# Side-chain edits in a minibinder against Kurthia nucleoside deaminase

The target is a nucleoside deaminase from Kurthia: MTKEQWMQKTIELAYENTVNGGKPFGAIIVKDDAIVAVGVNEVLETHDPTAHAELLAIRRATEKLQTTDLSDCQLYASGEPCPMCMGAIYWANFRDVYYAYSSEEEEQAGLGTSHVYAQLALPREEREIQLQHVERQAETNDAFALWIEKQQ

The starting minibinder has 89 residues: DKDRIRVRNAYIFIPDSPIPARVTVKRKGGKIIDYSYKRGGEEITLEEFEELLDEAIEEVKEEGTEDELEMFEEAEELVEETKEEEENQ

Computed backbone of the complex, before any changes:
Amino acid sequence: MTKEQWMQKTIELAYENTVNGGKPFGAIIVKDDAIVAVGVNEVLETHDPTAHAELLAIRRATEKLQTTDLSDCQLYASGEPCPMCMGAIYWANFRDVYYAYSSEEEEQAGLGTSHVYAQLALPREEREIQLQHVERQAETNDAFALWIEKQQ
Amino acid sequence: DKDRIRVRNAYIFIPDSPIPARVTVKRKGGKIIDYSYKRGGEEITLEEFEELLDEAIEEVKEEGTEDELEMFEEAEELVEETKEEEENQ
């Protein structure tokens, strides 16, 4: 099956999801010319702000294949991924990622994530969300120390 | 939580069409409160969805691998759950 044919299926997932009242996003993960997993945006119906098509597809693929490494798969996303989904794509080690609708098309439809990309590009002290450090107390068991010990 | 609605969807593709069919199950407190079958923006019956599912599975058996058949497991599970719910009504 060609990249264009895989993307056609991906866009049709997005279309069907929109007909059903969801946001217009779909994703397909392919391995060896076969579908491993699919996802659609479920944010509105589940009230889960992280229920993006790509993220759900990645979770399903890694569970099915019993691995965190999807480097031998291809990801088709109907829309250009948001920063959260790009993070998941990097964590899954994808080498091949395809999209159809551009970030500009998403913005024009009121679905864009350019604000998040812009915030993450700023120095931390200039961001709207300021991280506040809390000092660890000495008597607290050290989870990182345990992790490091177990790697030896 | 018991008050949260949880939604599961499964999508299938049949041969020679890019248009998926979908089964949806909604739960609250572990109990099914709604389910549906749809394709191309239209509601379809359980029987119609099962025919599409069988067609998709047969195509993979003829030309696919064992791993490809596993993609239908969620759809088959959801269909079975809806059948059990209909029997209890």

All structures and outcomes here are computed predictions, and none has been tested at the bench.

1. The first mutant has threonine in place of the binder's Glu68, and predicted affinity is about the same. Either side chain, in the binder's second helix, rests against target Ala34, so this contact seems not to need a charge. We keep the starting design.

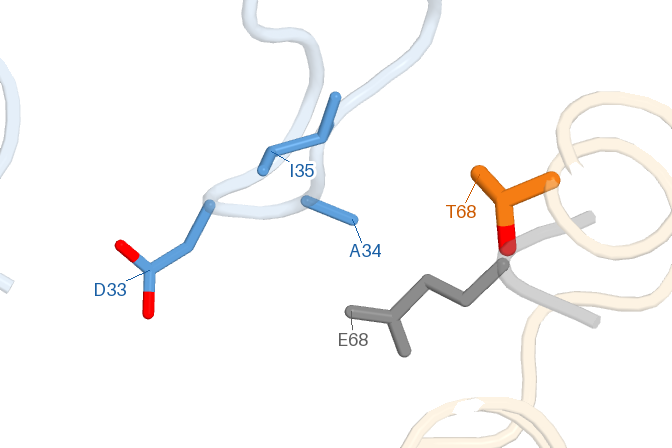
Threonine in place of Glu68 near target Asp33, Ala34 and Ile35, with the old side chain gray, the new one orange and target residues blue. Throughout, dashed lines are the polar contacts of just the one model drawn; only those that persist from model to model count as bonds in the text.

2. Tyrosine in place of Asp67 is predicted to improve binding. The aspartate, also in the second helix, has no steady partner, whereas tyrosine reaches target Lys31, Val36 and Leu65. Its ring probably covers nonpolar surface that a short, charged side chain cannot. This mutant becomes the running best.

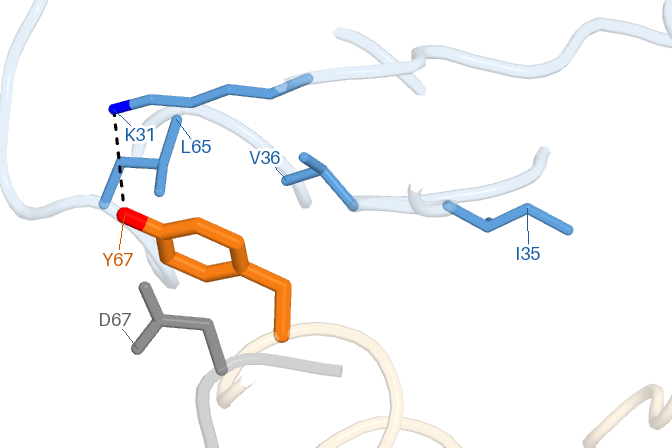
Tyrosine in place of Asp67, with target Lys31, Val36 and Leu65.

3. Lysine in place of Gly41, with tryptophan in place of Glu68, gives a large predicted loss. Beforehand, the glycine's loop backbone hydrogen-bonds to target Glu16 and the glutamate touches target Ala34. Afterwards, the binder cannot be placed reliably. An altered loop or a crowded helix could be responsible, and we keep neither edit.

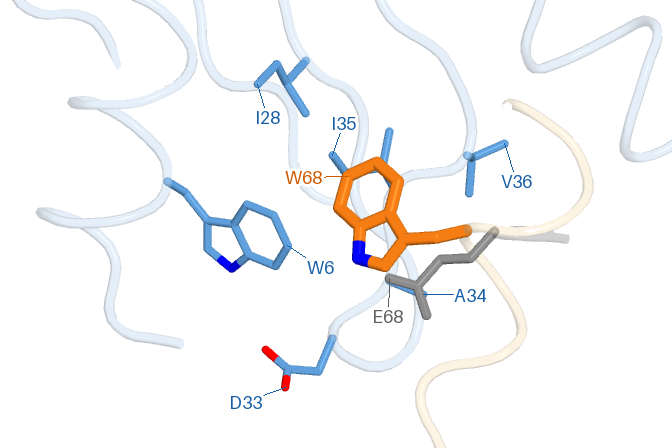
Tryptophan in place of Glu68, laid onto the earlier design's pose near target Trp6, Ile28, Ala34 and Ile35.

4. With glutamine in place of Arg4 and arginine in place of Pro18, predicted affinity is far lower. No dependable binding arrangement emerges. Both are loop positions, but Arg4 has no steady target contact, while Pro18 lies against Gln8, Lys9 and Glu12 of a target helix. Losing the proline is therefore the likelier cause, though it is not tested alone.

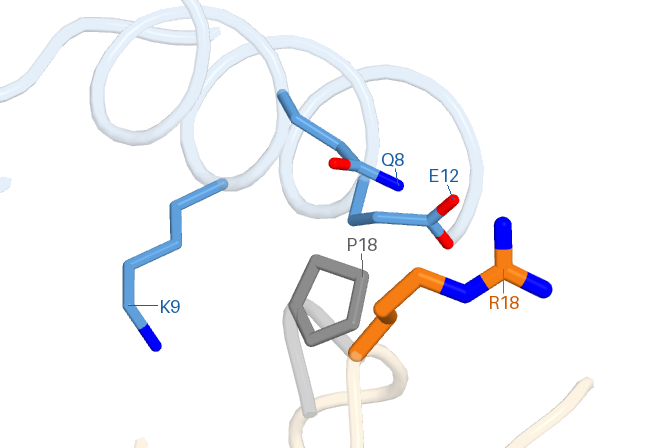
Arginine in place of Pro18, with target Gln8, Lys9 and Glu12.

5. Aspartate in place of Glu74 leaves predicted binding essentially unchanged. Neither acid makes a steady target contact from this spot in the second helix. Elsewhere, the binder gains some packing but loses the hydrogen bond from its Lys38 to target Asn20. The running best stands.

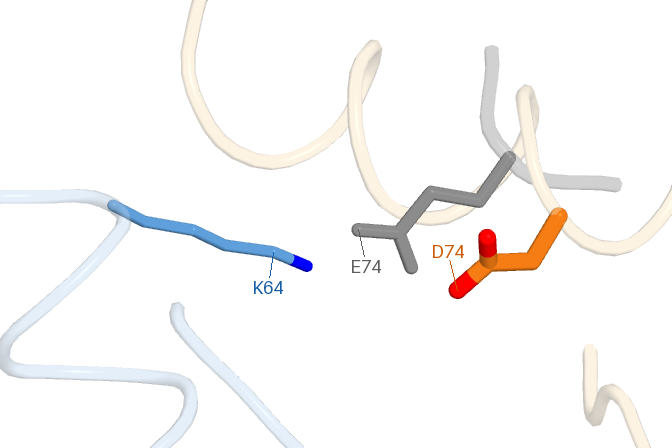
Aspartate in place of Glu74, near target Lys64.

6. The mutant with aspartate in place of Phe13 is expected to be a much weaker binder. The phenylalanine extends from a loop onto target Lys9, Leu13, Ile28 and Ile35, and with aspartate no convincing complex is found. This largely greasy patch probably cannot repay the cost of stripping water from a carboxylate.

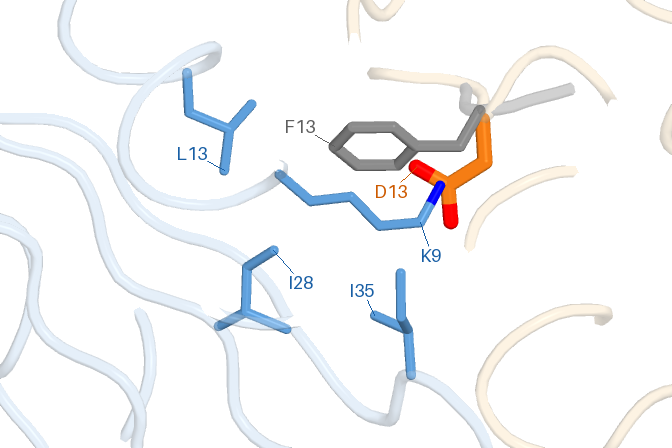
Aspartate in place of Phe13, laid onto the earlier design's pose beside target Lys9, Leu13, Ile28 and Ile35.

7. Phenylalanine in place of Tyr67, together with methionine in place of Glu68, is predicted to impair binding severely. The original pair covers target Lys31, Ala34, Val36 and Leu65, while the mutant's position on the target is uncertain. The contacts do not tell us which edit does the damage.

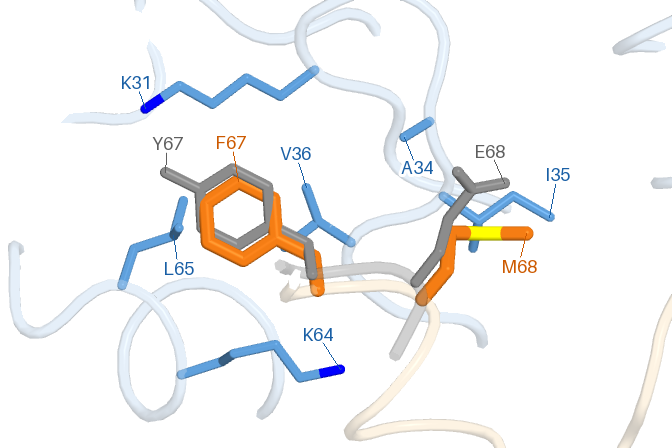
Phenylalanine in place of Tyr67 and methionine in place of Glu68, with target Lys31, Ala34, Val36 and Leu65.

8. Lysine in place of Glu74 brings a large predicted loss. Although the glutamate has no steady contact, reversing its charge leaves the binder without a well-defined placement. Target Lys64 is nearby, so repulsion is a plausible reason, and it fits the earlier tolerance of aspartate.

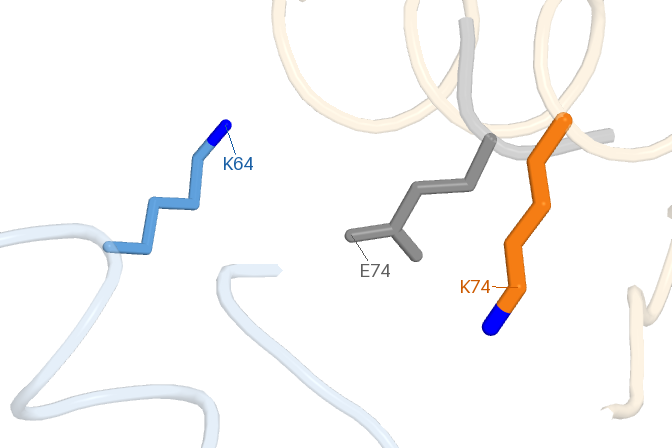
Lysine in place of Glu74, near target Lys64.

9. Phenylalanine in place of Tyr11 brings a large predicted gain. From the binder's first strand, both rings lie on target Leu13, Val38 and Val40, a nonpolar patch that probably prefers a ring without a hydroxyl. Binder Val7 now touches target Glu45 and Thr46, and binder Asn9 hydrogen-bonds to target Glu42, while binder Gly40 and Gly41 give up their backbone bonds to target Glu16. We carry Phe11 forward with Tyr67.

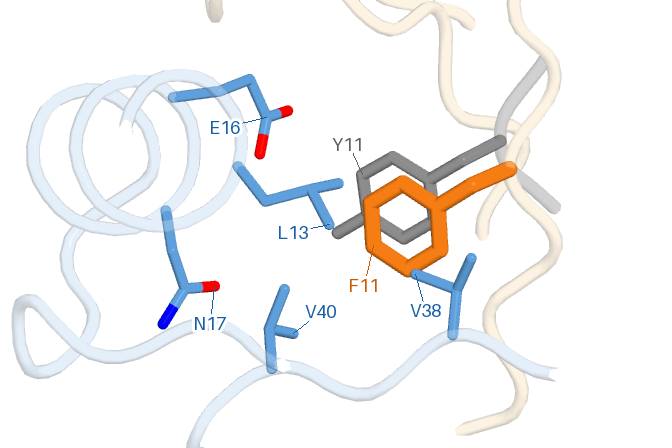
Phenylalanine in place of Tyr11, with target Leu13, Val38 and Val40.

10. With alanine in place of Pro20, predicted affinity is lower. This loop proline sits against target Glu12, Leu13 and Glu16, whereas alanine only grazes Leu13. The ring likely supplies both contact surface and stiffness, and a new contact between binder Phe13 and target Val38 does not compensate.

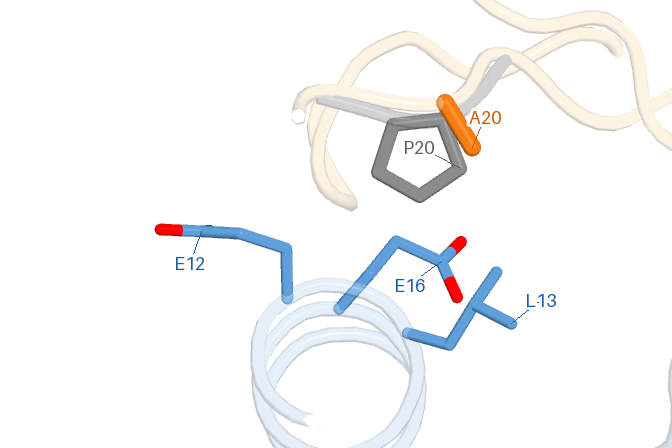
Alanine in place of Pro20, with target Glu12, Leu13 and Glu16.

11. Aspartate in place of Gly41 is predicted to impair binding. In the running best, the glycine just brushes target Glu16 and Val19. Aspartate makes fuller contact with Val19, but perhaps the loop needs glycine's flexibility, or the acid sits poorly between a nonpolar side chain and another acid.

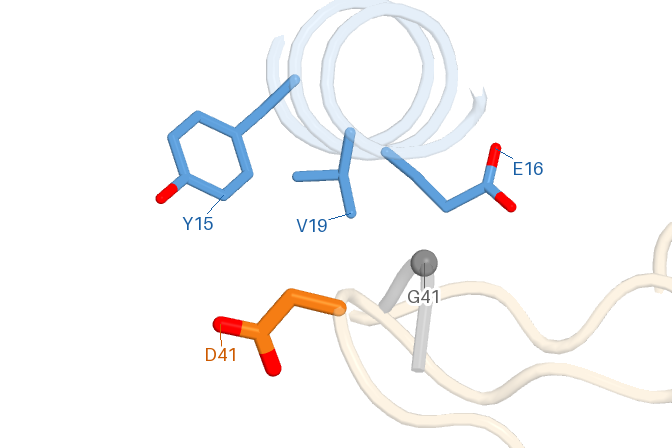
Aspartate in place of Gly41, with target Tyr15, Glu16 and Val19.

12. The mutant with asparagine in place of Thr65 and threonine in place of Glu68 is expected to be a stronger binder. Loop position 65 touches target Ala34 before and after. Position 68 trades its Ala34 contact for hydrogen bonds to the backbone of target Ile35, through both its own backbone and its hydroxyl. Fastening onto that strand may explain the gain, but threonine alone was neutral in the starting design, so we cannot credit either edit separately. Both join the running best.

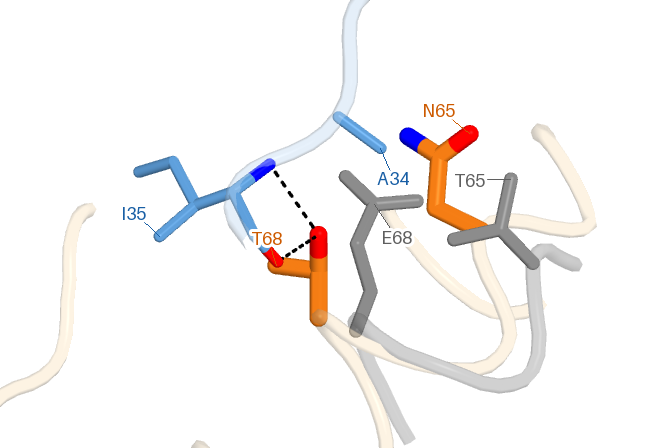
Asparagine in place of Thr65 and threonine in place of Glu68, with target Ala34 and Ile35.

13. Valine in place of Ile12, with glutamate in place of Met71, gives a large predicted loss. Position 12, in the first strand, has no steady target contact either way. Met71, in the second helix, lies across target Ile35, Ala37 and Val38, and glutamate exchanges this for a salt bridge to target Lys64. That looks like a poor trade, though this mutant cannot separate the edits.

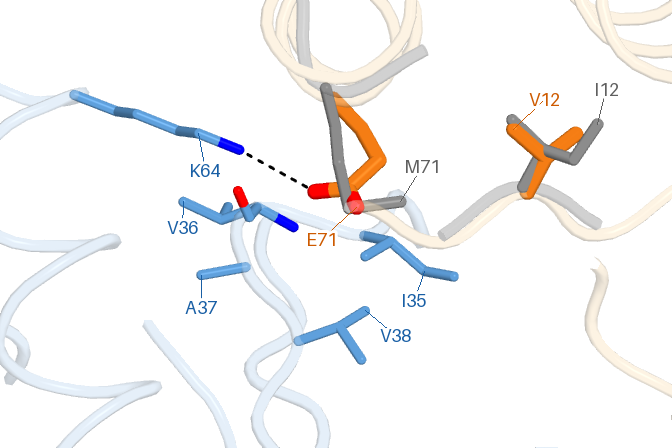
Valine in place of Ile12 and glutamate in place of Met71, with target Ile35, Ala37, Val38 and Lys64.

14. For methionine in place of Ser17, predicted affinity is far lower. The backbone hydrogen bond to target Lys9 survives, but Phe13, in the same binder loop, loses target Leu13 and picks up Ile28. The larger side chain may disturb the loop, although the contacts hardly explain so large an effect.

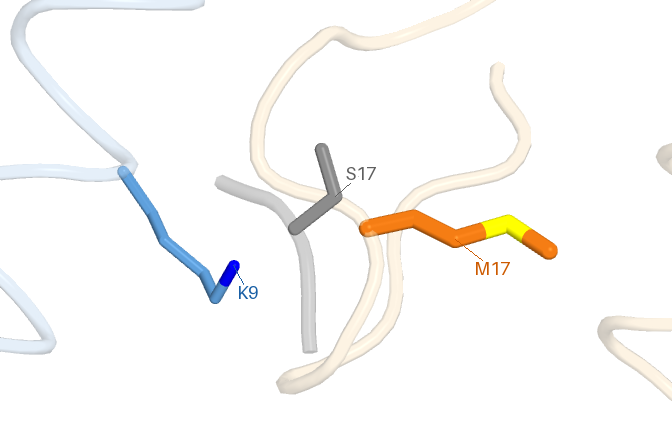
Methionine in place of Ser17, with target Lys9.

15. Glutamate in place of Met71, now alone, is predicted to impair binding. Again a salt bridge to target Lys64 replaces the packing on target Ile35, Ala37 and Val38, suggesting that nonpolar cover is worth more here. The loss is smaller than in mutant 13, so valine at binder position 12 probably added harm of its own.

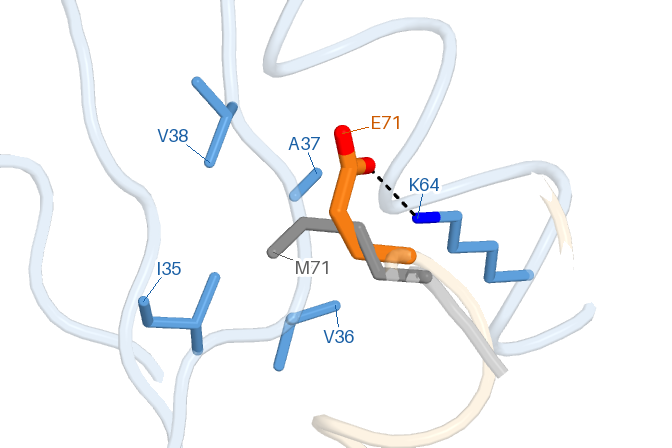
Glutamate in place of Met71, with target Ile35, Ala37, Val38 and Lys64.

16. Tyrosine in place of Asn9 makes little difference to predicted affinity. This first-strand position keeps its hydrogen bond to target Glu42 and adds packing on target Val40 and Glu42. Meanwhile binder Val7 and Met71 lose touch with target Glu45 and Ala37, respectively, which may cancel the benefit. Asn9 stays.

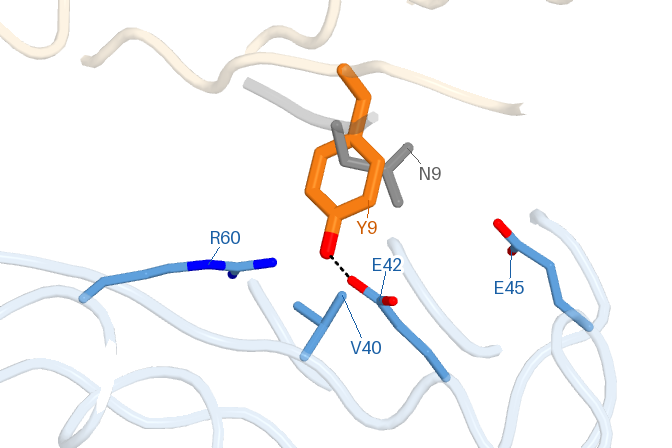
Tyrosine in place of Asn9, with target Val40, Glu42 and Glu45.

17. With glutamine in place of Phe11, we expect a much weaker binder. Glutamine still reaches target Leu13 and Val38 but misses Val40. Phenylalanine thus outperforms both tyrosine and glutamine, which suggests that this patch wants a broad, wholly nonpolar partner.

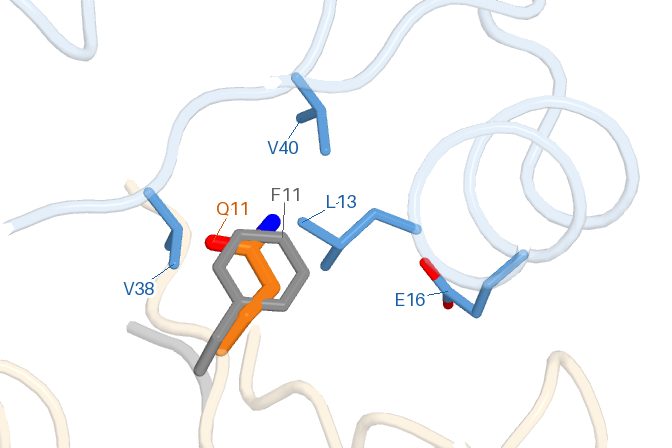
Glutamine in place of Phe11, with target Leu13, Val38 and Val40.

18. Valine in place of Pro20, with glutamate in place of Arg22, produces a large predicted loss. In the running best, Pro20 rests on the target helix, and Arg22, on the second strand, forms a salt bridge with target Glu16 and a hydrogen bond with target Asn17. The mutant has no trustworthy bound position. Repulsion from Glu16 and loss of the proline could both contribute.

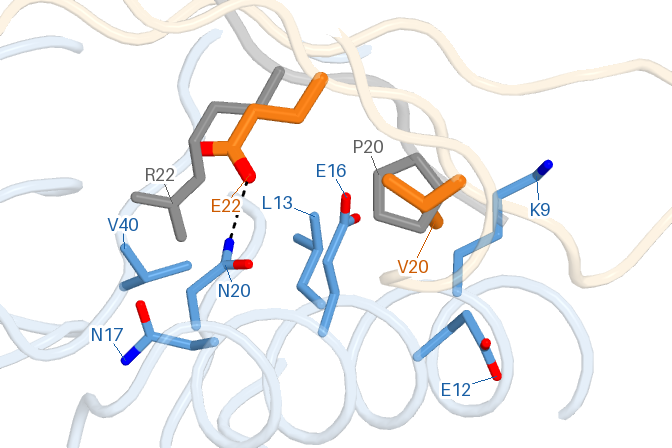
Valine in place of Pro20 and glutamate in place of Arg22, with target Glu12, Leu13, Glu16 and Asn17.

The overall best is mutant 12, which carries Phe11, Asn65, Tyr67 and Thr68. Its interface is modelled with confidence, and its predicted affinity is far higher than that of the starting design.

Its sequence is: DKDRIRVRNAFIFIPDSPIPARVTVKRKGGKIIDYSYKRGGEEITLEEFEELLDEAIEEVKEEGNEYTLEMFEEAEELVEETKEEEENQ

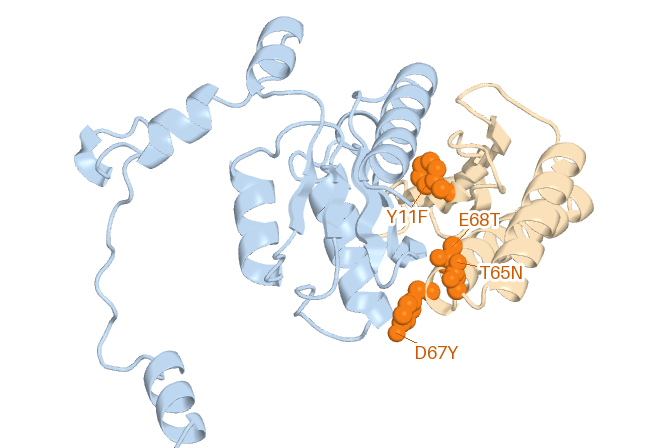
The final complex, with the target pale blue, the binder pale orange and side chains that differ from the start as orange spheres.

So what does this target want from a binder? The predictions favor nonpolar cover for target Leu13, Ile35, Val38 and Val40, supplied by the binder's Phe11, Phe13 and Met71, with Tyr67 extending it onto target Val36 and Leu65. Along the target helix from Gln8 to Asn20, they favor a binder loop with a small Ser17 and prolines at 18 and 20, and a glycine at 41.

Around that core, they favor matched polar partners: binder Arg22 for target Glu16, and an acid at binder position 74, which in the final design forms a salt bridge with target Lys64. Binder Thr68, accompanied by Asn65, hydrogen-bonds to the backbone of target Ile35. What they argue against is a polar or charged side chain at binder positions 11, 13 or 71, a positive charge at 74, a bulky residue at 17, and giving up the loop prolines.